The target was a DUF1330 domain-containing protein from an unclassified Bartonella, and the sequence used may represent a single domain of it.

Target sequence: MQDTSLIVENKLAYFVAEFWLNDLEPMQTYSSQVLATLIPFNGKLIVRNNQTVPLEGESLANAAIVILEFPSMQHAKNWYYSEAYQKIIPLRHKAGKTNAYLVEGLTLPSS

The starting design was a minibinder of 64 residues: SFEEFLRYLENYREYFKDFTEEELRLLYQAKEKKDYVLFAKMVTLKQNDLEAFEKVIAEVKASQ

The two are predicted to dock like this:
Amino acid sequence: MQDTSLIVENKLAYFVAEFWLNDLEPMQTYSSQVLATLIPFNGKLIVRNNQTVPLEGESLANAAIVILEFPSMQHAKNWYYSEAYQKIIPLRHKAGKTNAYLVEGLTLPSS
Amino acid sequence: SFEEFLRYLENYREYFKDFTEEELRLLYQAKEKKDYVLFAKMVTLKQNDLEAFEKVIAEVKASQ
């Protein structure tokens, strides 16, 4: 698998989510528990905000935005599919409509 | 290492400020064993249900 070493770079990964919430109680419970699930995977909460400044498009107005940062796409996938996180996903789905996706960031500078 | 784990937890000081060193070592052990359900349970219960937290801690210690 090292034949693609130009692709195997030290890239962060981001979980990006948009929430249109109808029921804040399940979301508060989810929010109180989600941190506990991501810490073993070295995840960091870098954005959580329900106030956005709309610029273009229609669909993101009034969405709450969450961005989590992970050391790699593999860390992010391991967290998302972990038993610990999967146990709390129903709370997020019960709270309202959500969109979520993973995306790689740019190549990190060497430390 | 446990020291690196503690340094990382400084990013989340509000959630871990009331953990004792013994409890933090139990968290670290859960992480090292990849028992992420137990890890999340301990963190969540410490914040939300101290009686249940203490029962879980006692069970973990007994299983060592």

The site on the target comprised a helical stretch from Ser32 to Ile39, the loop from Pro40 to Gly43, the adjoining strand at Lys44, and a further helical patch at Glu83, Ala84 and Lys87. Each round made substitutions in the best design so far, termed the incumbent. All structures and binding effects described here were computed, and none was measured.

## Round 1: Leu9 and Tyr12

With alanine in place of Leu9 and phenylalanine in place of Tyr12, the binder's predicted affinity decreased relative to the starting design. Leu9, in the first helix, had only grazed the target's Ile39. Tyr12, in the following loop, had packed against Leu35 and Ile39 and hydrogen-bonded to the target backbone at Gly43 and Leu45. No reliable pose emerged. Loss of the tyrosine hydroxyl was a plausible cause, although the substitutions were not separated here.

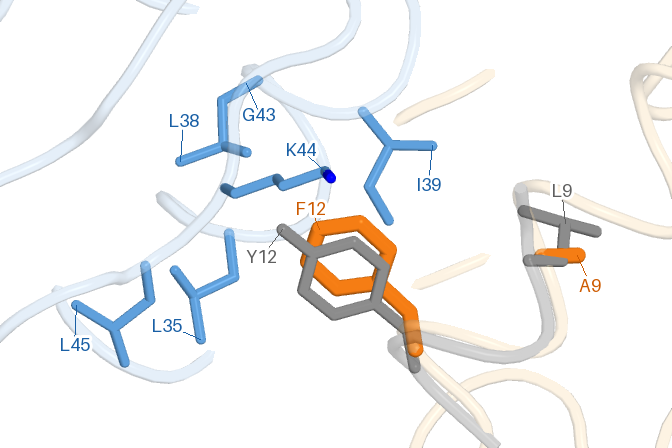
Phenylalanine in place of Tyr12 and alanine in place of Leu9 near target Leu35, Ile39 and Gly43, with old side chains gray, new ones orange and target residues blue. Throughout, dashed lines are the polar contacts of just the one model drawn; the description keeps to bonds found in a majority of the models.

## Round 2: Val37 and Phe39

The binder with isoleucine in place of Val37 and tyrosine in place of Phe39 was predicted to underperform the incumbent by a wide margin. Both positions lay in the third helix, where Val37 had rested on the target's Glu83 and Ala84, and Phe39 on Ile39 and Pro40. The variant could not be placed with confidence. Either added bulk or a hydroxyl against a nonpolar surface may have been responsible.

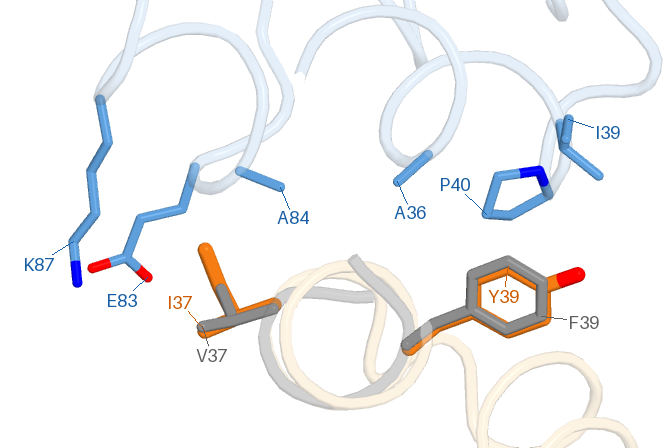
Isoleucine in place of Val37 and tyrosine in place of Phe39, with target Ile39, Pro40, Glu83 and Ala84.

## Round 3: Tyr12

With tryptophan in place of Tyr12, predicted binding went down. No dependable pose was found. The larger indole ring presumably could not reproduce tyrosine's combination of packing on the target's Leu35 and Ile39 and hydrogen bonding to its backbone.

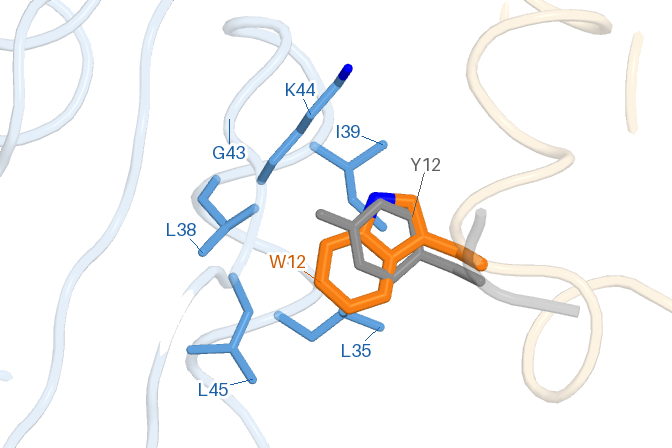
Tryptophan in place of Tyr12, near target Leu35, Ile39, Gly43 and Leu45.

## Round 4: Val37 and Phe39

Alanine in place of Val37, together with histidine in place of Phe39, brought a large predicted loss in complex formation. The binding mode was left uncertain. Alanine offered less surface to the target's Glu83 and Ala84, while histidine put a polar ring where Ile39 and Pro40 had met a hydrophobic one; either could have mattered.

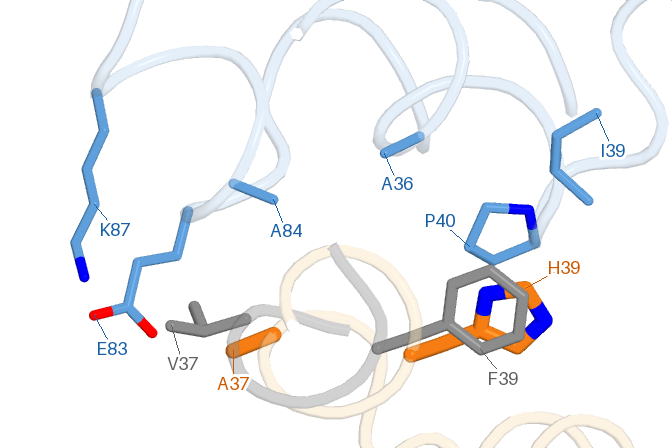
Alanine in place of Val37 and histidine in place of Phe39, with target Ile39, Pro40, Glu83 and Ala84.

## Round 5: Lys31

For the variant with tyrosine in place of Lys31, predicted affinity roughly matched that of the incumbent, which was retained. From the binder's second helix, both side chains packed on the target's Pro40. Aromatic rings often stack well on proline, but any benefit may have been offset elsewhere: the binder's Tyr8 lost its hydrogen bond to the Gly43 backbone, and Tyr12 its contact with Leu35.

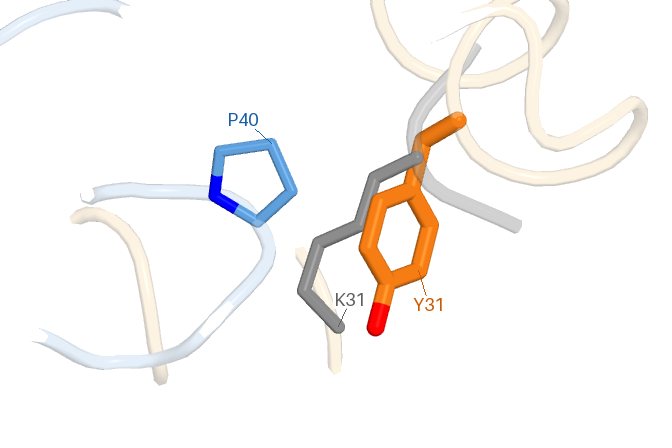
Tyrosine in place of Lys31, beside target Pro40.

## Round 6: Tyr8 and Lys31

The binder with methionine in place of Tyr8 and tyrosine in place of Lys31 was predicted to outbind the incumbent, and it replaced that design. In the first helix, Tyr8 had packed on the target's Ile39, Asn42 and Lys44 and hydrogen-bonded to the Gly43 backbone, whereas Met8 touched only Asn42. Tyr31 again lay on Pro40. Because Tyr31 alone had been neutral, the gain pointed to Met8, at least in this pairing, although its reduced contacts did not explain why.

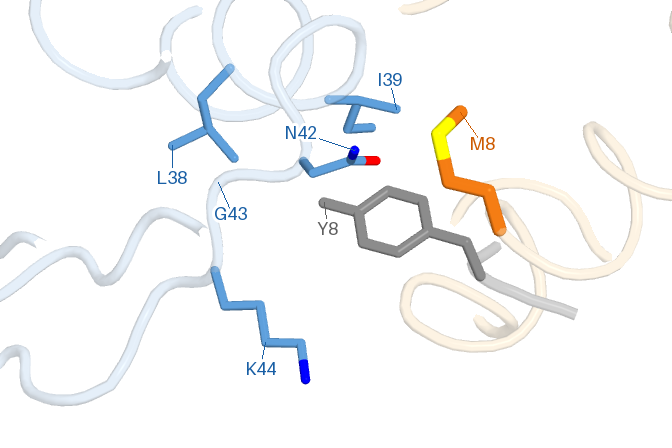
Methionine in place of Tyr8, near target Ile39, Asn42, Gly43 and Lys44.

## Round 7: Leu9 and Ala40

With methionine in place of Leu9 and arginine in place of Ala40, predicted binding fell steeply. Leu9 had been marginal to the interface, but Ala40, in the third helix, had sat against the target's Ala36 and Thr37. No credible pose remained. A long, charged side chain in that close fit seemed the likelier cause, though it was not tested alone.

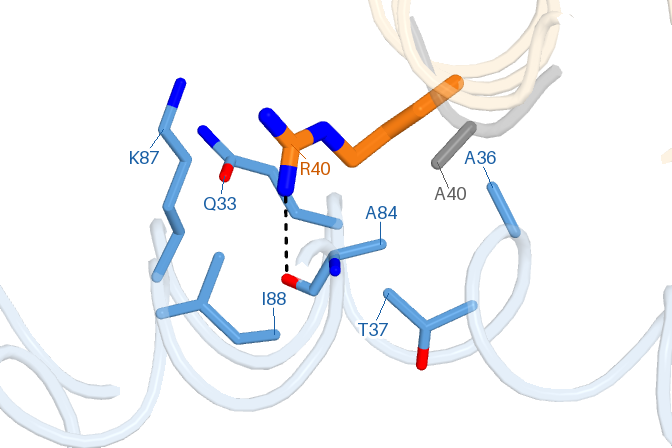
Arginine in place of Ala40, facing target Gln33, Ala36 and Thr37.

## Round 8: Tyr15

The predicted consequence of valine in place of Tyr15 was a gain in complex formation, and the variant became the incumbent. This loop position packed on the target's Leu35 both before and after. A compact aliphatic group may have suited the leucine better than a bulky phenol, but the contacts themselves did not account for the difference.

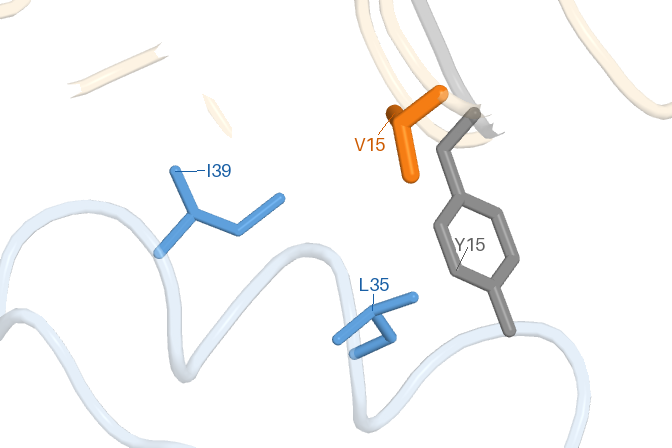
Valine in place of Tyr15, beside target Leu35 and Ile39.

## Round 9: Tyr12

With phenylalanine in place of Tyr12, predicted affinity decreased relative to the incumbent. There, Tyr12 had packed on the target's Leu35 and Ile39 and hydrogen-bonded to Asn42 and the Gly43 backbone. Phe12 lay against Ile39, Asn42 and Gly43, but lost the hydrogen bonds and the Leu35 contact. As only the hydroxyl had been removed, this group appeared to anchor the ring to the target loop.

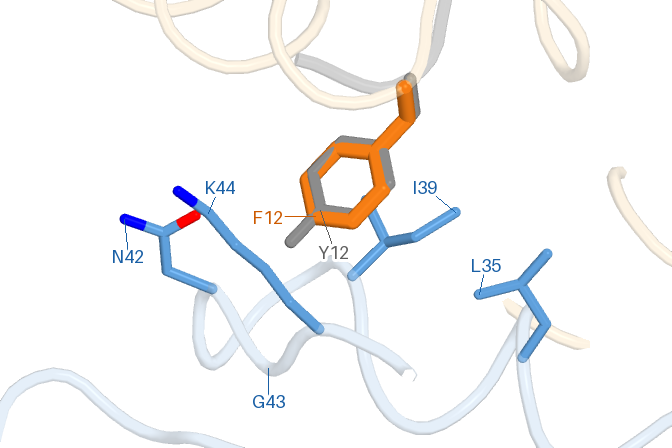
Phenylalanine in place of Tyr12, with target Leu35, Ile39, Asn42 and Gly43.

## Round 10: Val15 and Phe39

The binder with leucine in place of Val15 and histidine in place of Phe39 was predicted to fall far short of the incumbent. Val15 had met the target's Leu35, and Phe39 its Ile39 and Pro40; the variant had no trustworthy pose. Histidine had also featured in the large loss of round 4, suggesting that this nonpolar patch disfavored it, although Leu15 could have contributed.

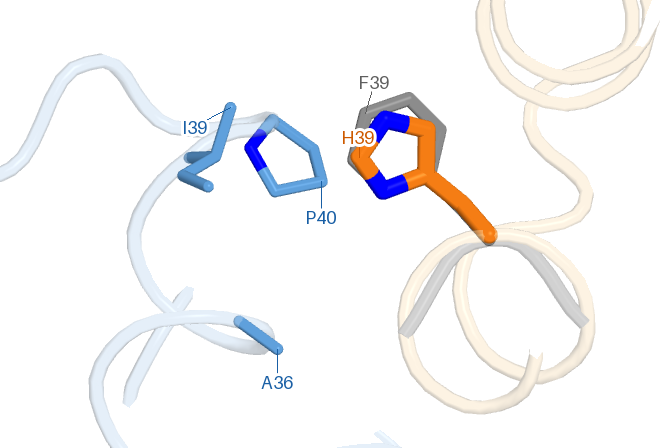
Histidine in place of Phe39, near target Ala36, Ile39 and Pro40.

## Round 11: Tyr12 and Phe16

With leucine in place of Tyr12 and tryptophan in place of Phe16, predicted binding dropped sharply. Both original loop residues had packed on the target's Ile39, and the altered binder could not be positioned reliably. Leucine could not supply tyrosine's hydrogen bonds, and tryptophan may have crowded the shared surface.

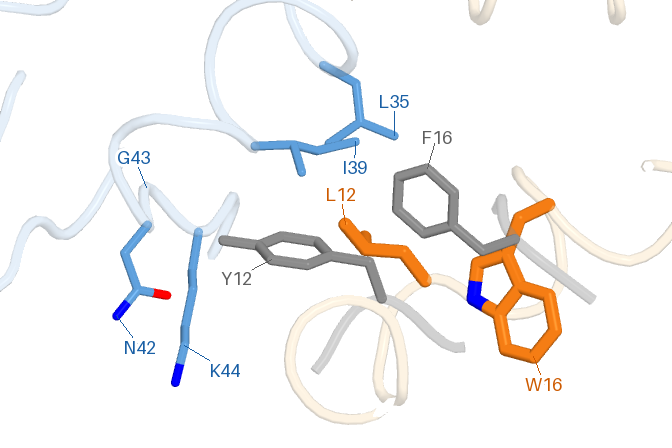
Leucine in place of Tyr12 and tryptophan in place of Phe16, around target Leu35, Ile39 and Gly43.

## Round 12: Phe2 and Val37

Leucine in place of Phe2, combined with proline in place of Val37, produced a predicted loss in complex formation. Position 2, in the first helix, made no persistent target contact in either form. Pro37 kept the target's Glu83 and Ala84 but lost Lys87, which Val37 had reached in this incumbent, while the binder's Met8 gained packing on Asn42. Proline may have disturbed the third helix, though an effect of Leu2 on the fold was not excluded.

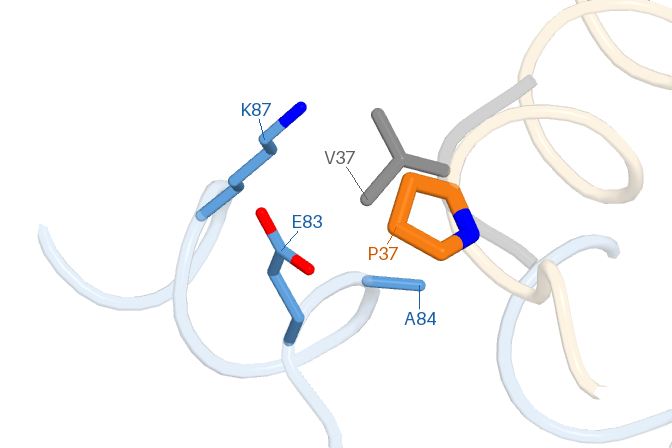
Proline in place of Val37, with target Glu83, Ala84 and Lys87.

## Round 13: Val37 and Phe39

For the variant with histidine in place of Val37 and isoleucine in place of Phe39, predicted affinity decreased greatly. No convincing pose was obtained. Isoleucine preserved hydrophobicity but lacked the flat ring that had covered the target's Ile39 and Pro40, and histidine was bulkier and more polar than the valine beside Ala84. Their contributions could not be distinguished.

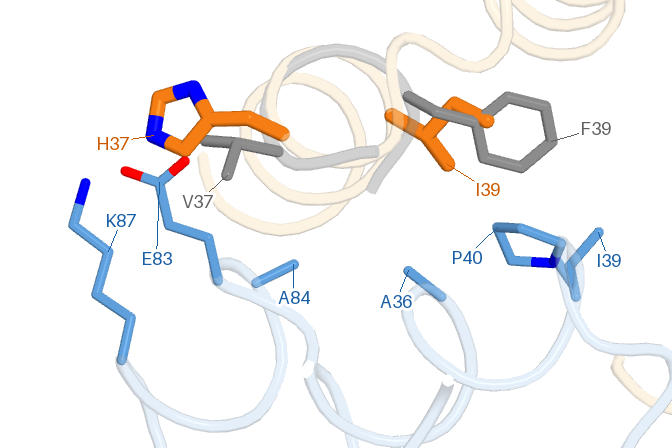
Histidine in place of Val37 and isoleucine in place of Phe39, with target Ile39, Pro40, Glu83 and Ala84.

## Round 14: Phe19 and Asn48

The binder with tryptophan in place of Phe19 and glutamine in place of Asn48 was predicted to outperform the incumbent, and both substitutions were carried forward. Loop position 19 had no lasting target contact before or after. In the third helix, Asn48 had merely brushed the target's Ser32, whereas Gln48 hydrogen-bonded to its side chain and backbone. Glutamine's extra methylene probably brought the amide within reach, but an indirect contribution from Trp19 remained possible.

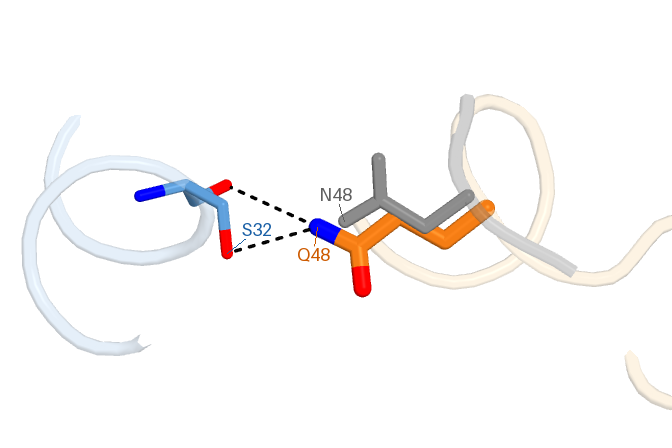
Glutamine in place of Asn48, beside target Ser32.

## Round 15: Tyr36

With leucine in place of Tyr36, predicted binding declined. This third-helix position still packed on the target's Pro40 and Phe41, but the binder's Ala40 lost contact with Thr37. The aromatic ring may have fitted the proline and phenylalanine more closely, helping to seat the helix.

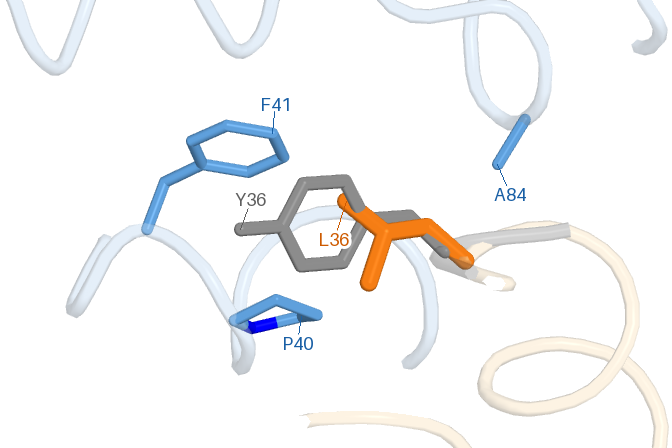
Leucine in place of Tyr36, with target Pro40 and Phe41.

## Round 16: Tyr12 and Phe16

Leucine in place of both Tyr12 and Phe16 led to a large predicted loss in complex formation. Leu12 retained the target's Ile39 but gave up Leu35 and the hydrogen bond to the Gly43 backbone, and Leu16 no longer held Ile39. The binder's Asn11 also lost a hydrogen bond to Asn42. Hydrophobicity alone seemed unable to replace the reach and hydrogen bonding of the aromatic pair.

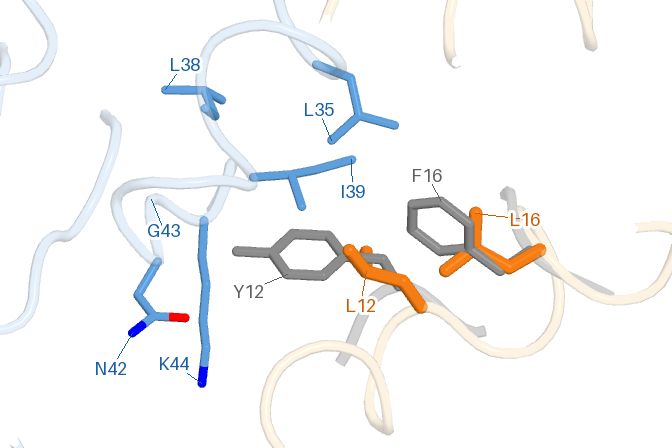
Leucine in place of both Tyr12 and Phe16, near target Leu35, Ile39, Asn42 and Gly43.

## Round 17: Val15 and Phe16

With tyrosine in place of Val15 and valine in place of Phe16, predicted affinity was lower than the incumbent's. Val15 by then only skimmed the target's Leu35 and Ile39. Tyr15 packed on Leu35, but Val16 lost the contact that phenylalanine had made with Ile39. Both reversing the substitution of round 8 and shortening position 16 may have been costly.

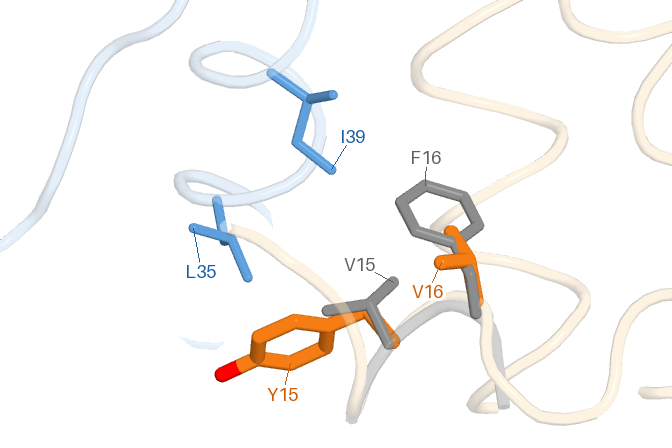
Tyrosine in place of Val15 and valine in place of Phe16, with target Leu35 and Ile39.

## Round 18: Val37

The binder with tyrosine in place of Val37 was predicted to underperform the incumbent. Tyr37 packed on the target's Lys87 instead of Glu83 and Ala84, and the binder's Tyr12 gained contact with Gly43. The ring was probably too large for the spot that valine had occupied, and the new contacts did not appear to compensate.

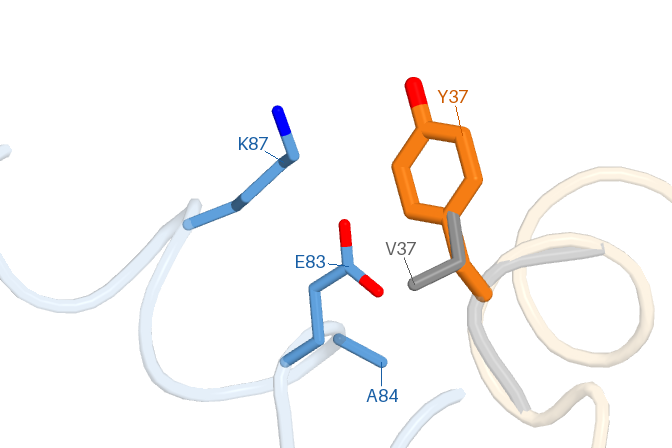
Tyrosine in place of Val37, with target Glu83, Ala84 and Lys87.

## Round 19: Tyr12 and Ala40

With histidine in place of Tyr12 and aspartate in place of Ala40, predicted binding went down substantially. The pose could not be established. Histidine may have been too short to span the target's Leu35 and Gly43, and aspartate would have pressed a charge against Ala36 and Thr37.

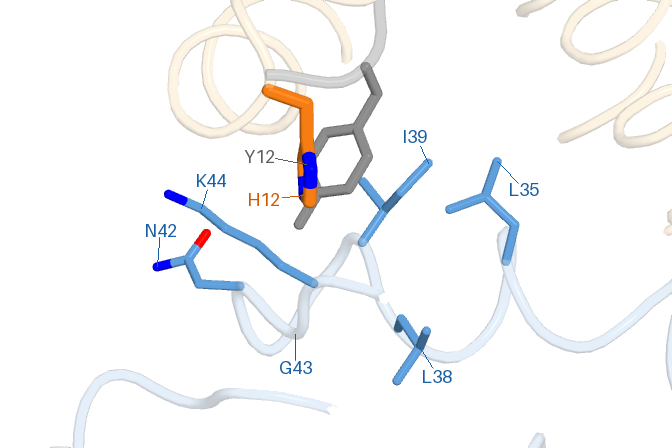
Histidine in place of Tyr12, near target Leu35, Ile39 and Gly43.

## The final design and the preferences of the site

The best design overall was that of round 14, which carried Met8, Val15, Trp19, Tyr31 and Gln48. It was predicted to bind far better than the starting design, and its interface was modelled with confidence.

Final sequence: SFEEFLRMLENYREVFKDWTEEELRLLYQAYEKKDYVLFAKMVTLKQQDLEAFEKVIAEVKASQ

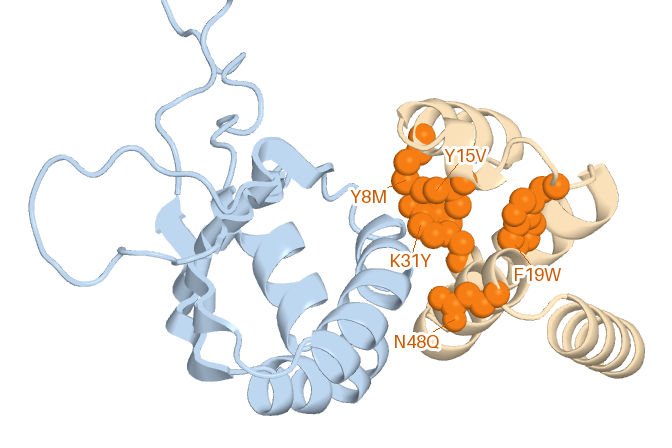
The final complex, with the target pale blue, the binder pale orange and side chains that differ from the start shown as orange spheres.

The predictions favored aromatic packing around the target's Ile39 and Pro40. The binder's Tyr12 and Phe16 lay on Ile39, Tyr31 on Pro40, Tyr36 on Pro40 and Phe41, and Phe39 on both Ile39 and Pro40. Position 12 appeared to need tyrosine specifically, with its ring on Leu35 and Ile39 and its hydroxyl toward the Gly43 backbone. Small nonpolar residues suited the target helices: Val37 against Glu83 and Ala84, Ala40 against Ala36 and Thr37, and Val43 against Ala36. At the edges, binder amides supplied hydrogen bonds, Asn11 to Asn42 and Gln48 to Ser32. Methionine at position 8, alongside Tyr31, and valine at 15 were preferred to tyrosine, although neither made a firm contact in the final model.

The predictions disfavored replacing Tyr12, exchanging Tyr36 for leucine and placing a bulky ring at position 37. On the weaker evidence of paired substitutions, they also argued against proline at 37, a charged residue at 40, and giving up the phenylalanine at 16 or 39.